Mutating a minibinder against a RelE/ParE family toxin

The target is a bacterial type II toxin-antitoxin system RelE/ParE family toxin.

Target sequence: MKKLCTKWFKKWAEKALIKRSHLIEAIDNIEKGLSVADLGNNLFKIRVKRSGQGKRSGFRTIVAYRKEDRAIFLYGFGKNEKSNIEKAELHYLKKLGNDLLAIDVQQLEGFLEKQILFDLEVLK

Starting binder sequence: MKKILSKSKSENDFIFILAIALAKYFKSKRKSGMSDEEIFKKINEVAKDAYEFAKKNGGGKISPSSFFRKLGLILILADPDIFDFFMKYLRKQ

In silico complex, binder last:
């Protein structure tokens, strides 16, 4: 299974100092049904742990997921920034996720080569 | 346009090269102070012309909806500021 993110998400997660291991753990939680909200259309809102001390809340992320195929992080926000995702934003993200789940393996590899999608399990 | 077409091997390759060029155009014009809305007005004009050029030179089998959907997808993926623009634009509706 491919564990991926968009360029926007990569930059957002880097600014938020989110560890790659926490993103991978969050994908595993989808299969376990832990801390996951099913948004429909293969889209899931999942919690990603915040590194550091204190009582700061974790991050909310939006993931397009299809079992045994691919998981793609599309969007993220902190609980303090936004209480929930807007309906129009969710509609847009569902379309984006649907498109990304629908591309074939050859196109997917091309997107990785061109650095418009990123593999979370590739060491940097 | 001819340069992009001469570099491309397929419709998908043409669309990808075009999207990257348009994303670079977006970044450049934003840096010069042009508003995102005005930049996208021009991007849409260029995208329309590119579709007609590709249709004329590619045998006429290219669906407009397929072309623009793929172009939009790659634009959003290629430039985080383009993604942000669309997310913010949708919130105002």
């Amino acid at each position: 299974m491919k564990k991926l993110c968009t360029k926007w998400f990569k930059k957002w997660a880097e600014k938020a100092l989110i560890k790659r291991s926490h993103l991978i753990e969050a994908i595993d939680n989808i299969e376990k049904g832990l801390s996951v909200a099913d948004l429909g259309n293969n889209l899931f809102k999942i919690r990603v742990k915040r590194s550091g001390q204190g009582k700061r809340s974790g991050f909310r992320t939006i993931v397009a997921y299809r079992k045994e195929d691919r998981a793609i992080f599309l969007y993220g926000f902190g609980k303090n920034e936004k209480s929930n995702i807007e309906k129009a934003e969710l509609h847009y993200l569902k379309k984006l996720g649907n498109d990304l789940l629908a591309i074939d393996v050859q196109q997917l590899e091309g997107f990785l080569e061109k650095q418009i999608l990123f593999d979370l399990e590739v060491l940097k | 346009m001819k340069k992009i077409l001469s570099k491309s091997k397929s419709e998908n390759d043409f669309i990808f090269i075009l999207a990257i060029a348009l994303a670079k155009y977006f970044k450049s014009k934003r840096k010069s102070g042009m508003s995102d809305e005005e930049i996208f007005k021009k991007i849409n004009e260029v995208a329309k012309d590119a579709y007609e050029f590709a249709k004329k030179n590619g045998g006429g089998k290219i669906s407009p909806s397929s072309f623009f959907r793929k172009l939009g997808l790659i634009l959003i993926l290629a430039d985080p500021d383009i993604f942000d623009f669309f997310m913010k634009y949708l919130r105002k509706q």

All structures and changes in binding described here are computed predictions, untested by experiment.

What does A78I, in the binder's fourth helix, do to the starting design? Predicted binding is about the same, so the start remains the reference, the best design so far. Both residues hydrogen-bond to target K7 through the backbone. Isoleucine also reaches target I116, but this extra nonpolar contact brings no evident gain.

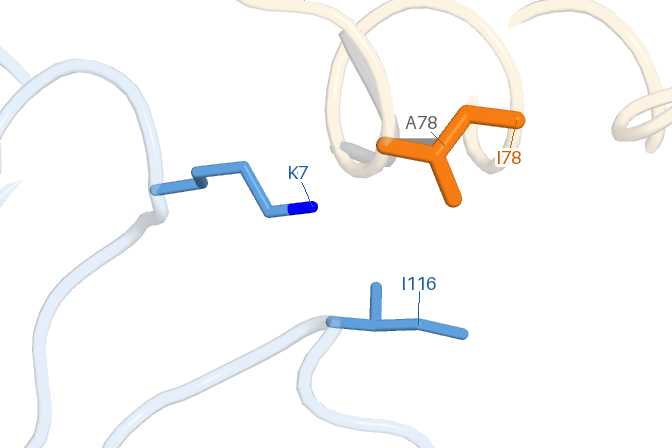
A78I is shown with the old side chain in gray, the new in orange, and target K7 and I116 in blue. The close-ups each come from a single predicted structure, whose polar contacts are dashed; the text goes by what most predictions agree on, which may be fewer bonds.

How do I74M in helix 4 and F83T in helix 5 fare together? The calculation strongly disfavors them. In the reference, binder I74 lies against target F111, and binder F83 sits among target W8, Y75, Y92 and L93. Small, polar threonine may suit that hydrophobic patch poorly, but the variant cannot be placed reliably, and neither mutation can be blamed alone.

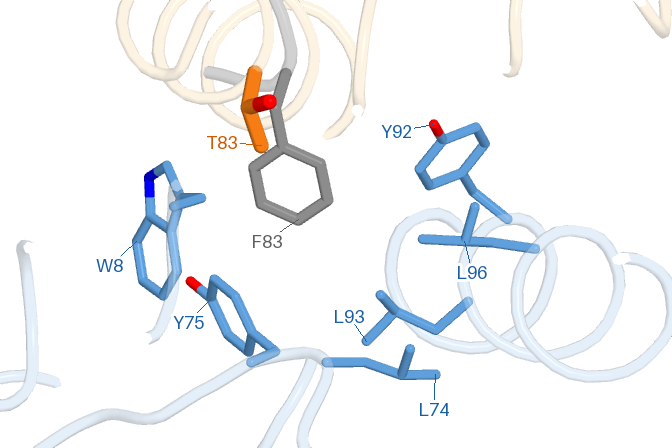
F83T is shown with target W8, L74, Y75, Y92, L93 and L96.

What follows from L73T with I76V, both in helix 4? The pair is predicted to improve binding and becomes the reference. Binder L73 rests against target D99 and L100, whereas T73 meets L96 and hydrogen-bonds to D99. The shorter V76 only grazes target Y92. A hydroxyl plausibly suits the acidic D99 better than leucine does, though the two effects are not separated.

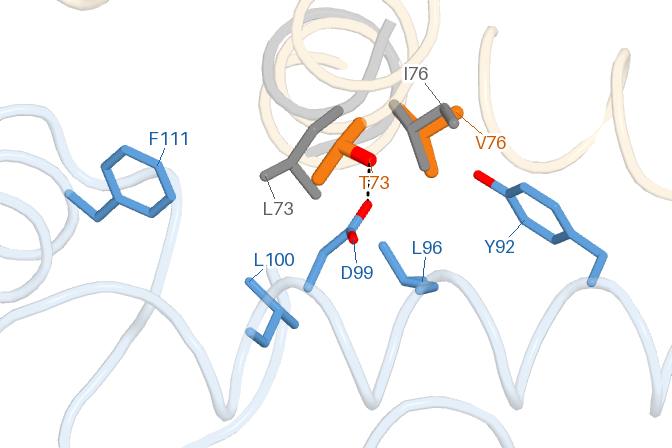
L73T and I76V appear beside target Y92, L96, D99, L100 and F111.

Does F86N, in helix 5, change anything? The calculation has no clear preference, and the reference stays. Phenylalanine and asparagine both merely brush target Y92, which suggests the ring contributes little here.

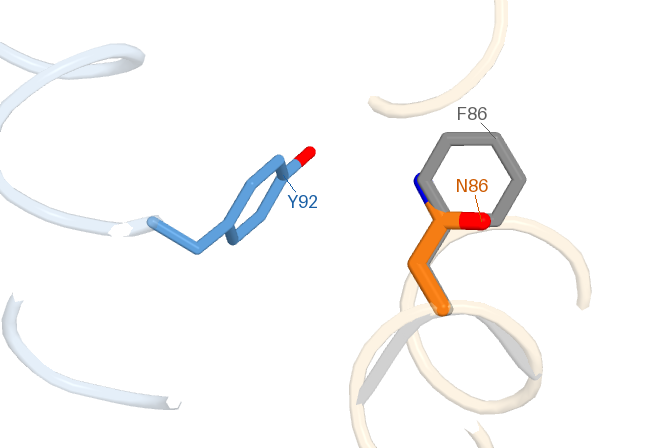
F86N is shown next to target Y92.

What happens when L77W in helix 4 is paired with D84F in helix 5? They are predicted to impair binding greatly. Binder L77 nestles among target T6, L100, F111 and I116. Tryptophan keeps the first two but trades F111 and I116 for target L74 and L96, perhaps because its ring cannot fit where leucine does. Meanwhile, F84 loses the aspartate's hydrogen bond to target W8. Either change could be costly.

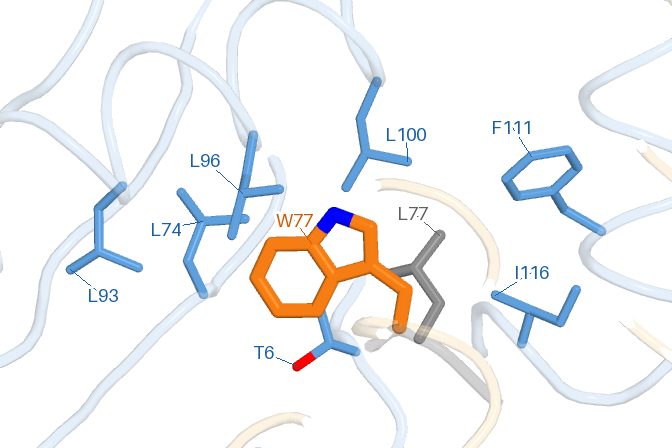
L77W is shown among target T6, L74, L93, L96, L100, F111 and I116.

And F83M by itself? Predicted binding is essentially unchanged, and F83 is kept. The ring contacts target W8, Y75 and L93, while methionine retains only W8. A flexible hydrophobic side chain apparently serves about as well as an aromatic one.

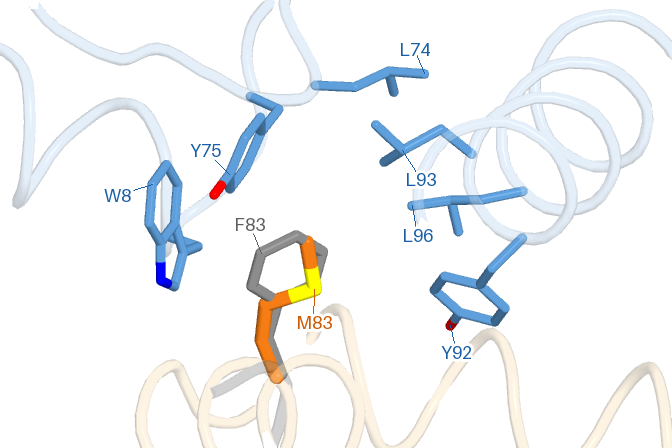
F83M appears with target W8, L74, Y75, Y92, L93 and L96.

What is the effect of A78G? It is strongly disfavored by the calculation. The backbone hydrogen bond to target K7 survives, while binder I74 loses target F111 and binder L77 gains target L96. These shifts hardly explain so large an effect. Since alanine and isoleucine both serve here, glycine's flexibility may loosen this end of helix 4.

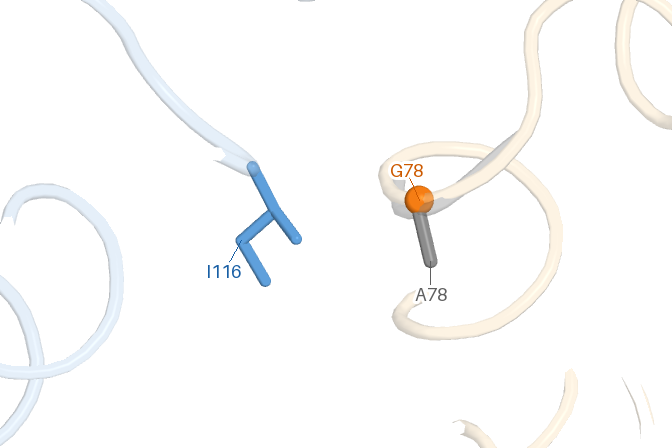
A78G is shown near target I116.

How does the binder respond to L77R plus M87Y? This combination is predicted to impair binding severely. In the reference, L77 occupies its largely nonpolar site, and M87 in helix 5 touches target Y75 and E89. The variant has no dependable modelled arrangement, so its contacts are unknown. Burying arginine's charge is a likely cost, and the bulkier tyrosine may add to it.

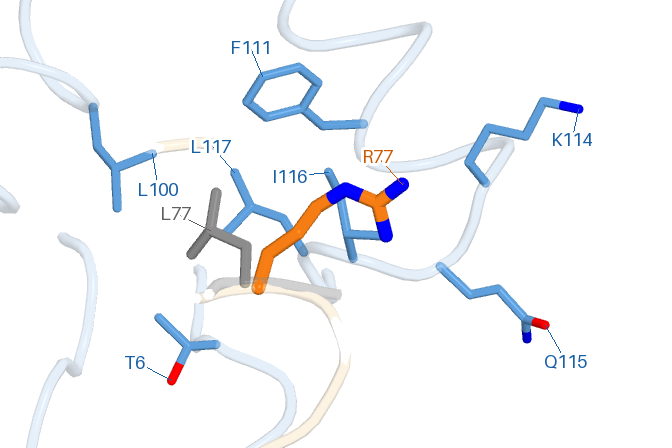
L77R, overlaid on the earlier design's pose, is shown with target T6, L100, F111, K114, Q115, I116 and L117.

What about R69W with I74M, both in helix 4? The calculation disfavors them. Binder R69 forms a salt bridge with target D99. Tryptophan replaces it with a hydrogen bond and lies against target Y92, K95 and D99. M74 still meets target F111, but binder F16 and L77 lose that residue, and binder T73 loses its hydrogen bond to D99. The new contacts seem not to repay these losses.

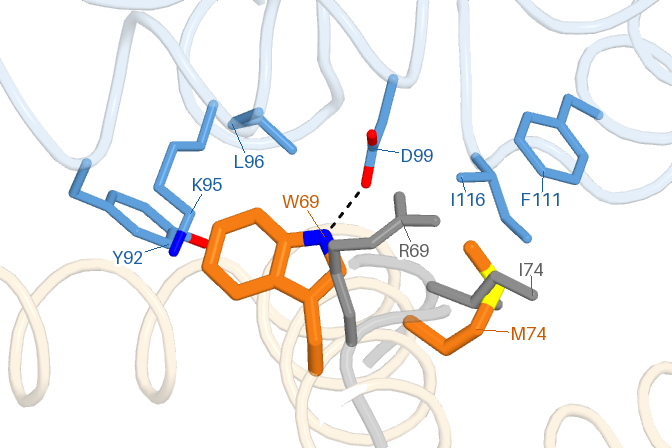
R69W and I74M appear with target Y92, K95, L96, D99, F111 and I116.

Where do L77F and P80K lead? Together they are predicted to impair binding greatly. Like tryptophan, F77 exchanges target F111 and I116 for L74 and L96. Binder P80, early in helix 5, fits against target K7, W8 and K11. Lysine loses K7 and brings a positive charge near K11, and binder D84 no longer hydrogen-bonds to W8. Both poor fit and repulsion may contribute.

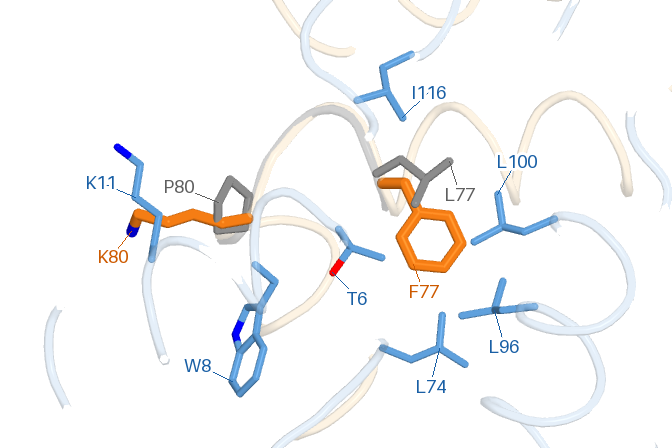
L77F and P80K are shown with target T6, W8, K11, L74, L96, L100 and I116.

How does T73R compare with the reference? It is disfavored by the calculation. Threonine touches target L96 and hydrogen-bonds to target D99, whereas arginine only leans on D99, forming no salt bridge despite its charge. Binder I74 also loses target F111, and binder R91 its hydrogen bond to target Y75. With both leucine and arginine faring less well, a short hydrogen-bond donor seems to fit best.

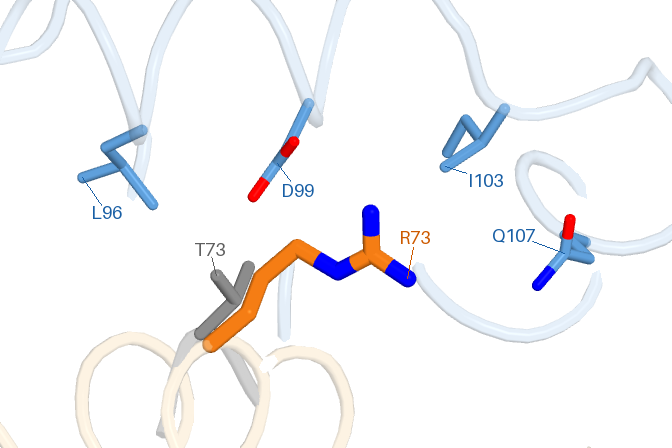
T73R is shown beside target L96, D99, I103 and Q107.

What comes of P80Y with M87E, both in helix 5? The calculation heavily disfavors the pair. No trustworthy complex emerges to show what replaces proline's contacts with target K7, W8 and K11, or methionine's with target Y75 and E89. Tyrosine may crowd the first site, and glutamate may repel E89 at the second.

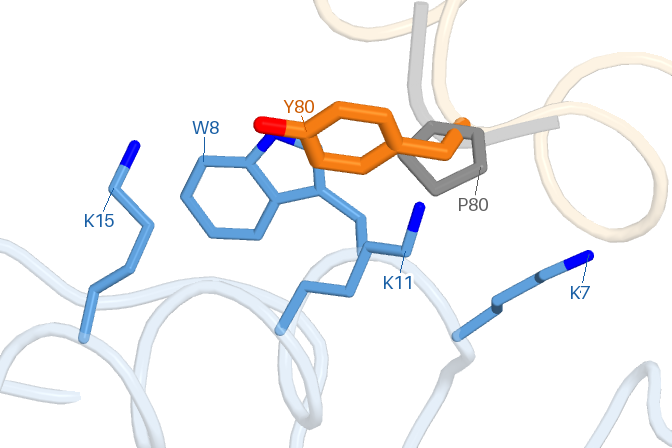
P80Y appears with target K7, W8, K11 and K15.

What do F16Y in helix 2 and L77N do together? They are predicted to impair binding by a wide margin. Y16 keeps target K114 and I116 but loses F111. N77 keeps only target T6, giving up L100, F111 and I116. A polar amide probably cannot replace leucine against these hydrophobic residues, although the tyrosine may share the cost.

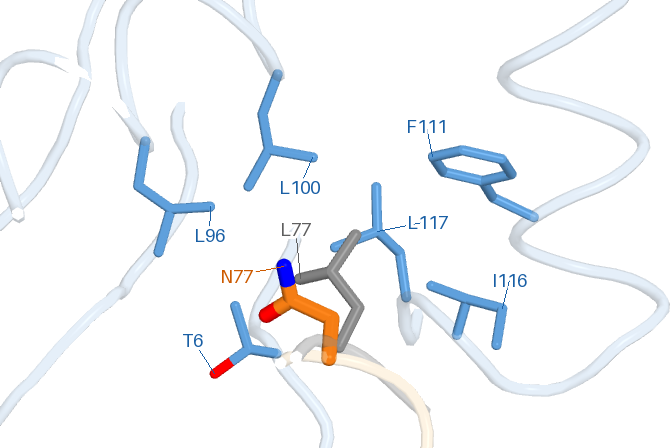
L77N is shown among target T6, L96, L100, F111, I116 and L117.

What is the result of L90A, in helix 5? It is favored by the calculation and carried forward in the new reference. Leucine presses against target Y92, while alanine only skims target A88 and Y92. Elsewhere, binder V76 and F83 gain target L96, and binder L77 gains target L117. Removing bulk may let both helices settle more closely.

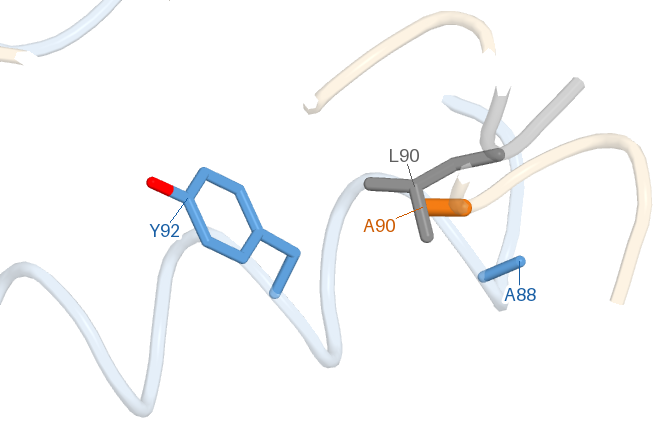
L90A is shown next to target A88 and Y92.

How does K27S, in helix 2, fare? Predicted binding stays about level, and the mutation is not kept. Neither lysine nor serine makes lasting contact with the target, which probably explains the result.

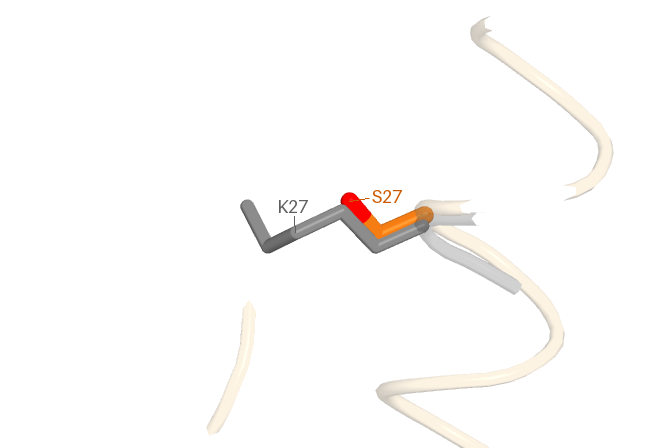
K27S is shown with no target residue near enough to draw.

What if D49K, in helix 3, accompanies A78I? The calculation again sees little difference, so the reference holds. Binder position 49 has no stable partner on the target with either charge, and I78 preserves the backbone hydrogen bond to target K7. Binder F83 picks up target Y92 without evident benefit.

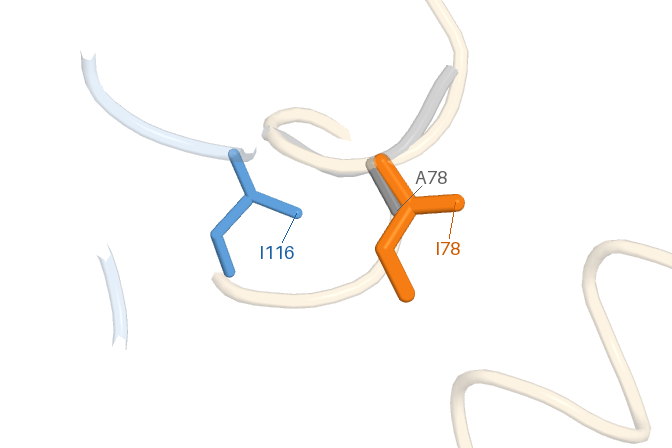
A78I appears near target I116.

How do N12Q, in helix 2, and L77F work out? They are predicted to impair binding and are dropped. Asparagine and glutamine both touch target Q107. F77 keeps target T6 and L100 but leaves F111, I116 and L117 for L74 and L96. This recurring shift makes the ring the likelier cause, though L77 is never mutated alone.

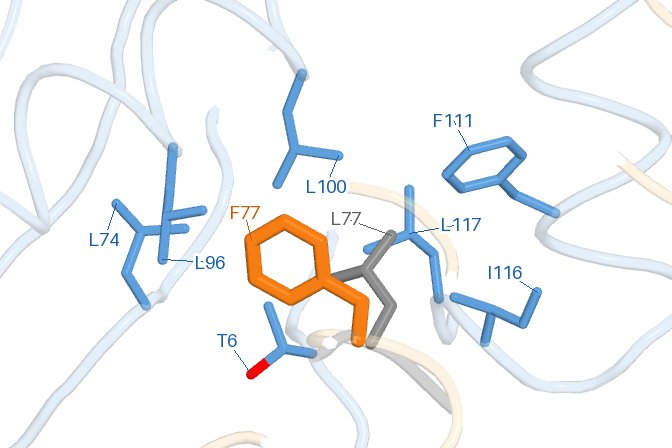
L77F is shown with target T6, L74, L96, L100, F111, I116 and L117.

The best design overall carries L73T, I76V and L90A. Together they are predicted to improve binding greatly over the start, and the interface is modelled with confidence.

Final binder sequence: MKKILSKSKSENDFIFILAIALAKYFKSKRKSGMSDEEIFKKINEVAKDAYEFAKKNGGGKISPSSFFRKLGTILVLADPDIFDFFMKYARKQ

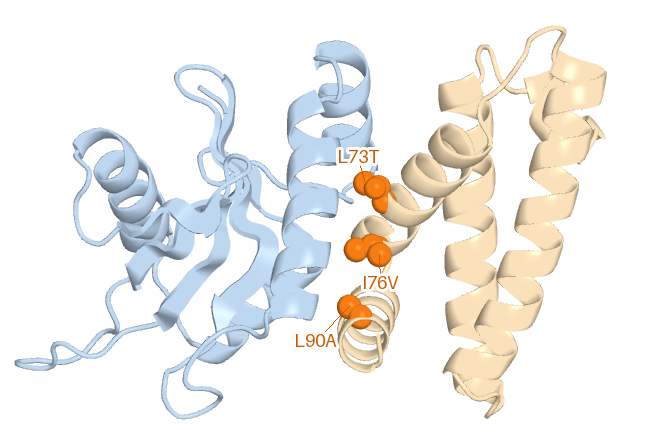
The final complex shows the target in pale blue and the binder in pale orange, with side chains that differ from the start as orange spheres.

The predictions favor a binder that covers the target's hydrophobic surface with helices 4 and 5. Binder L77 fits among target T6, L100, F111, I116 and L117, with binder F16 and I74 also covering F111. Around target W8 and Y75, the favored design retains P80, M87 and a large hydrophobic residue at 83, where phenylalanine and methionine both serve. Polar contacts border this core: binder R69 and T73 engage target D99, binder D84 hydrogen-bonds to target W8, and binder R91 forms a salt bridge with target E89.

The calculations also favor smaller side chains in places: alanine at 90, and threonine at 73 paired with valine at 76. Binder positions 27, 49 and 86 tolerate the mutations tried. The predictions argue against glycine at 78 and arginine at 73 and, on the evidence of paired mutations only, against aromatic, charged or polar replacements for L77, threonine at 83, and giving up R69, I74, P80, D84 or M87.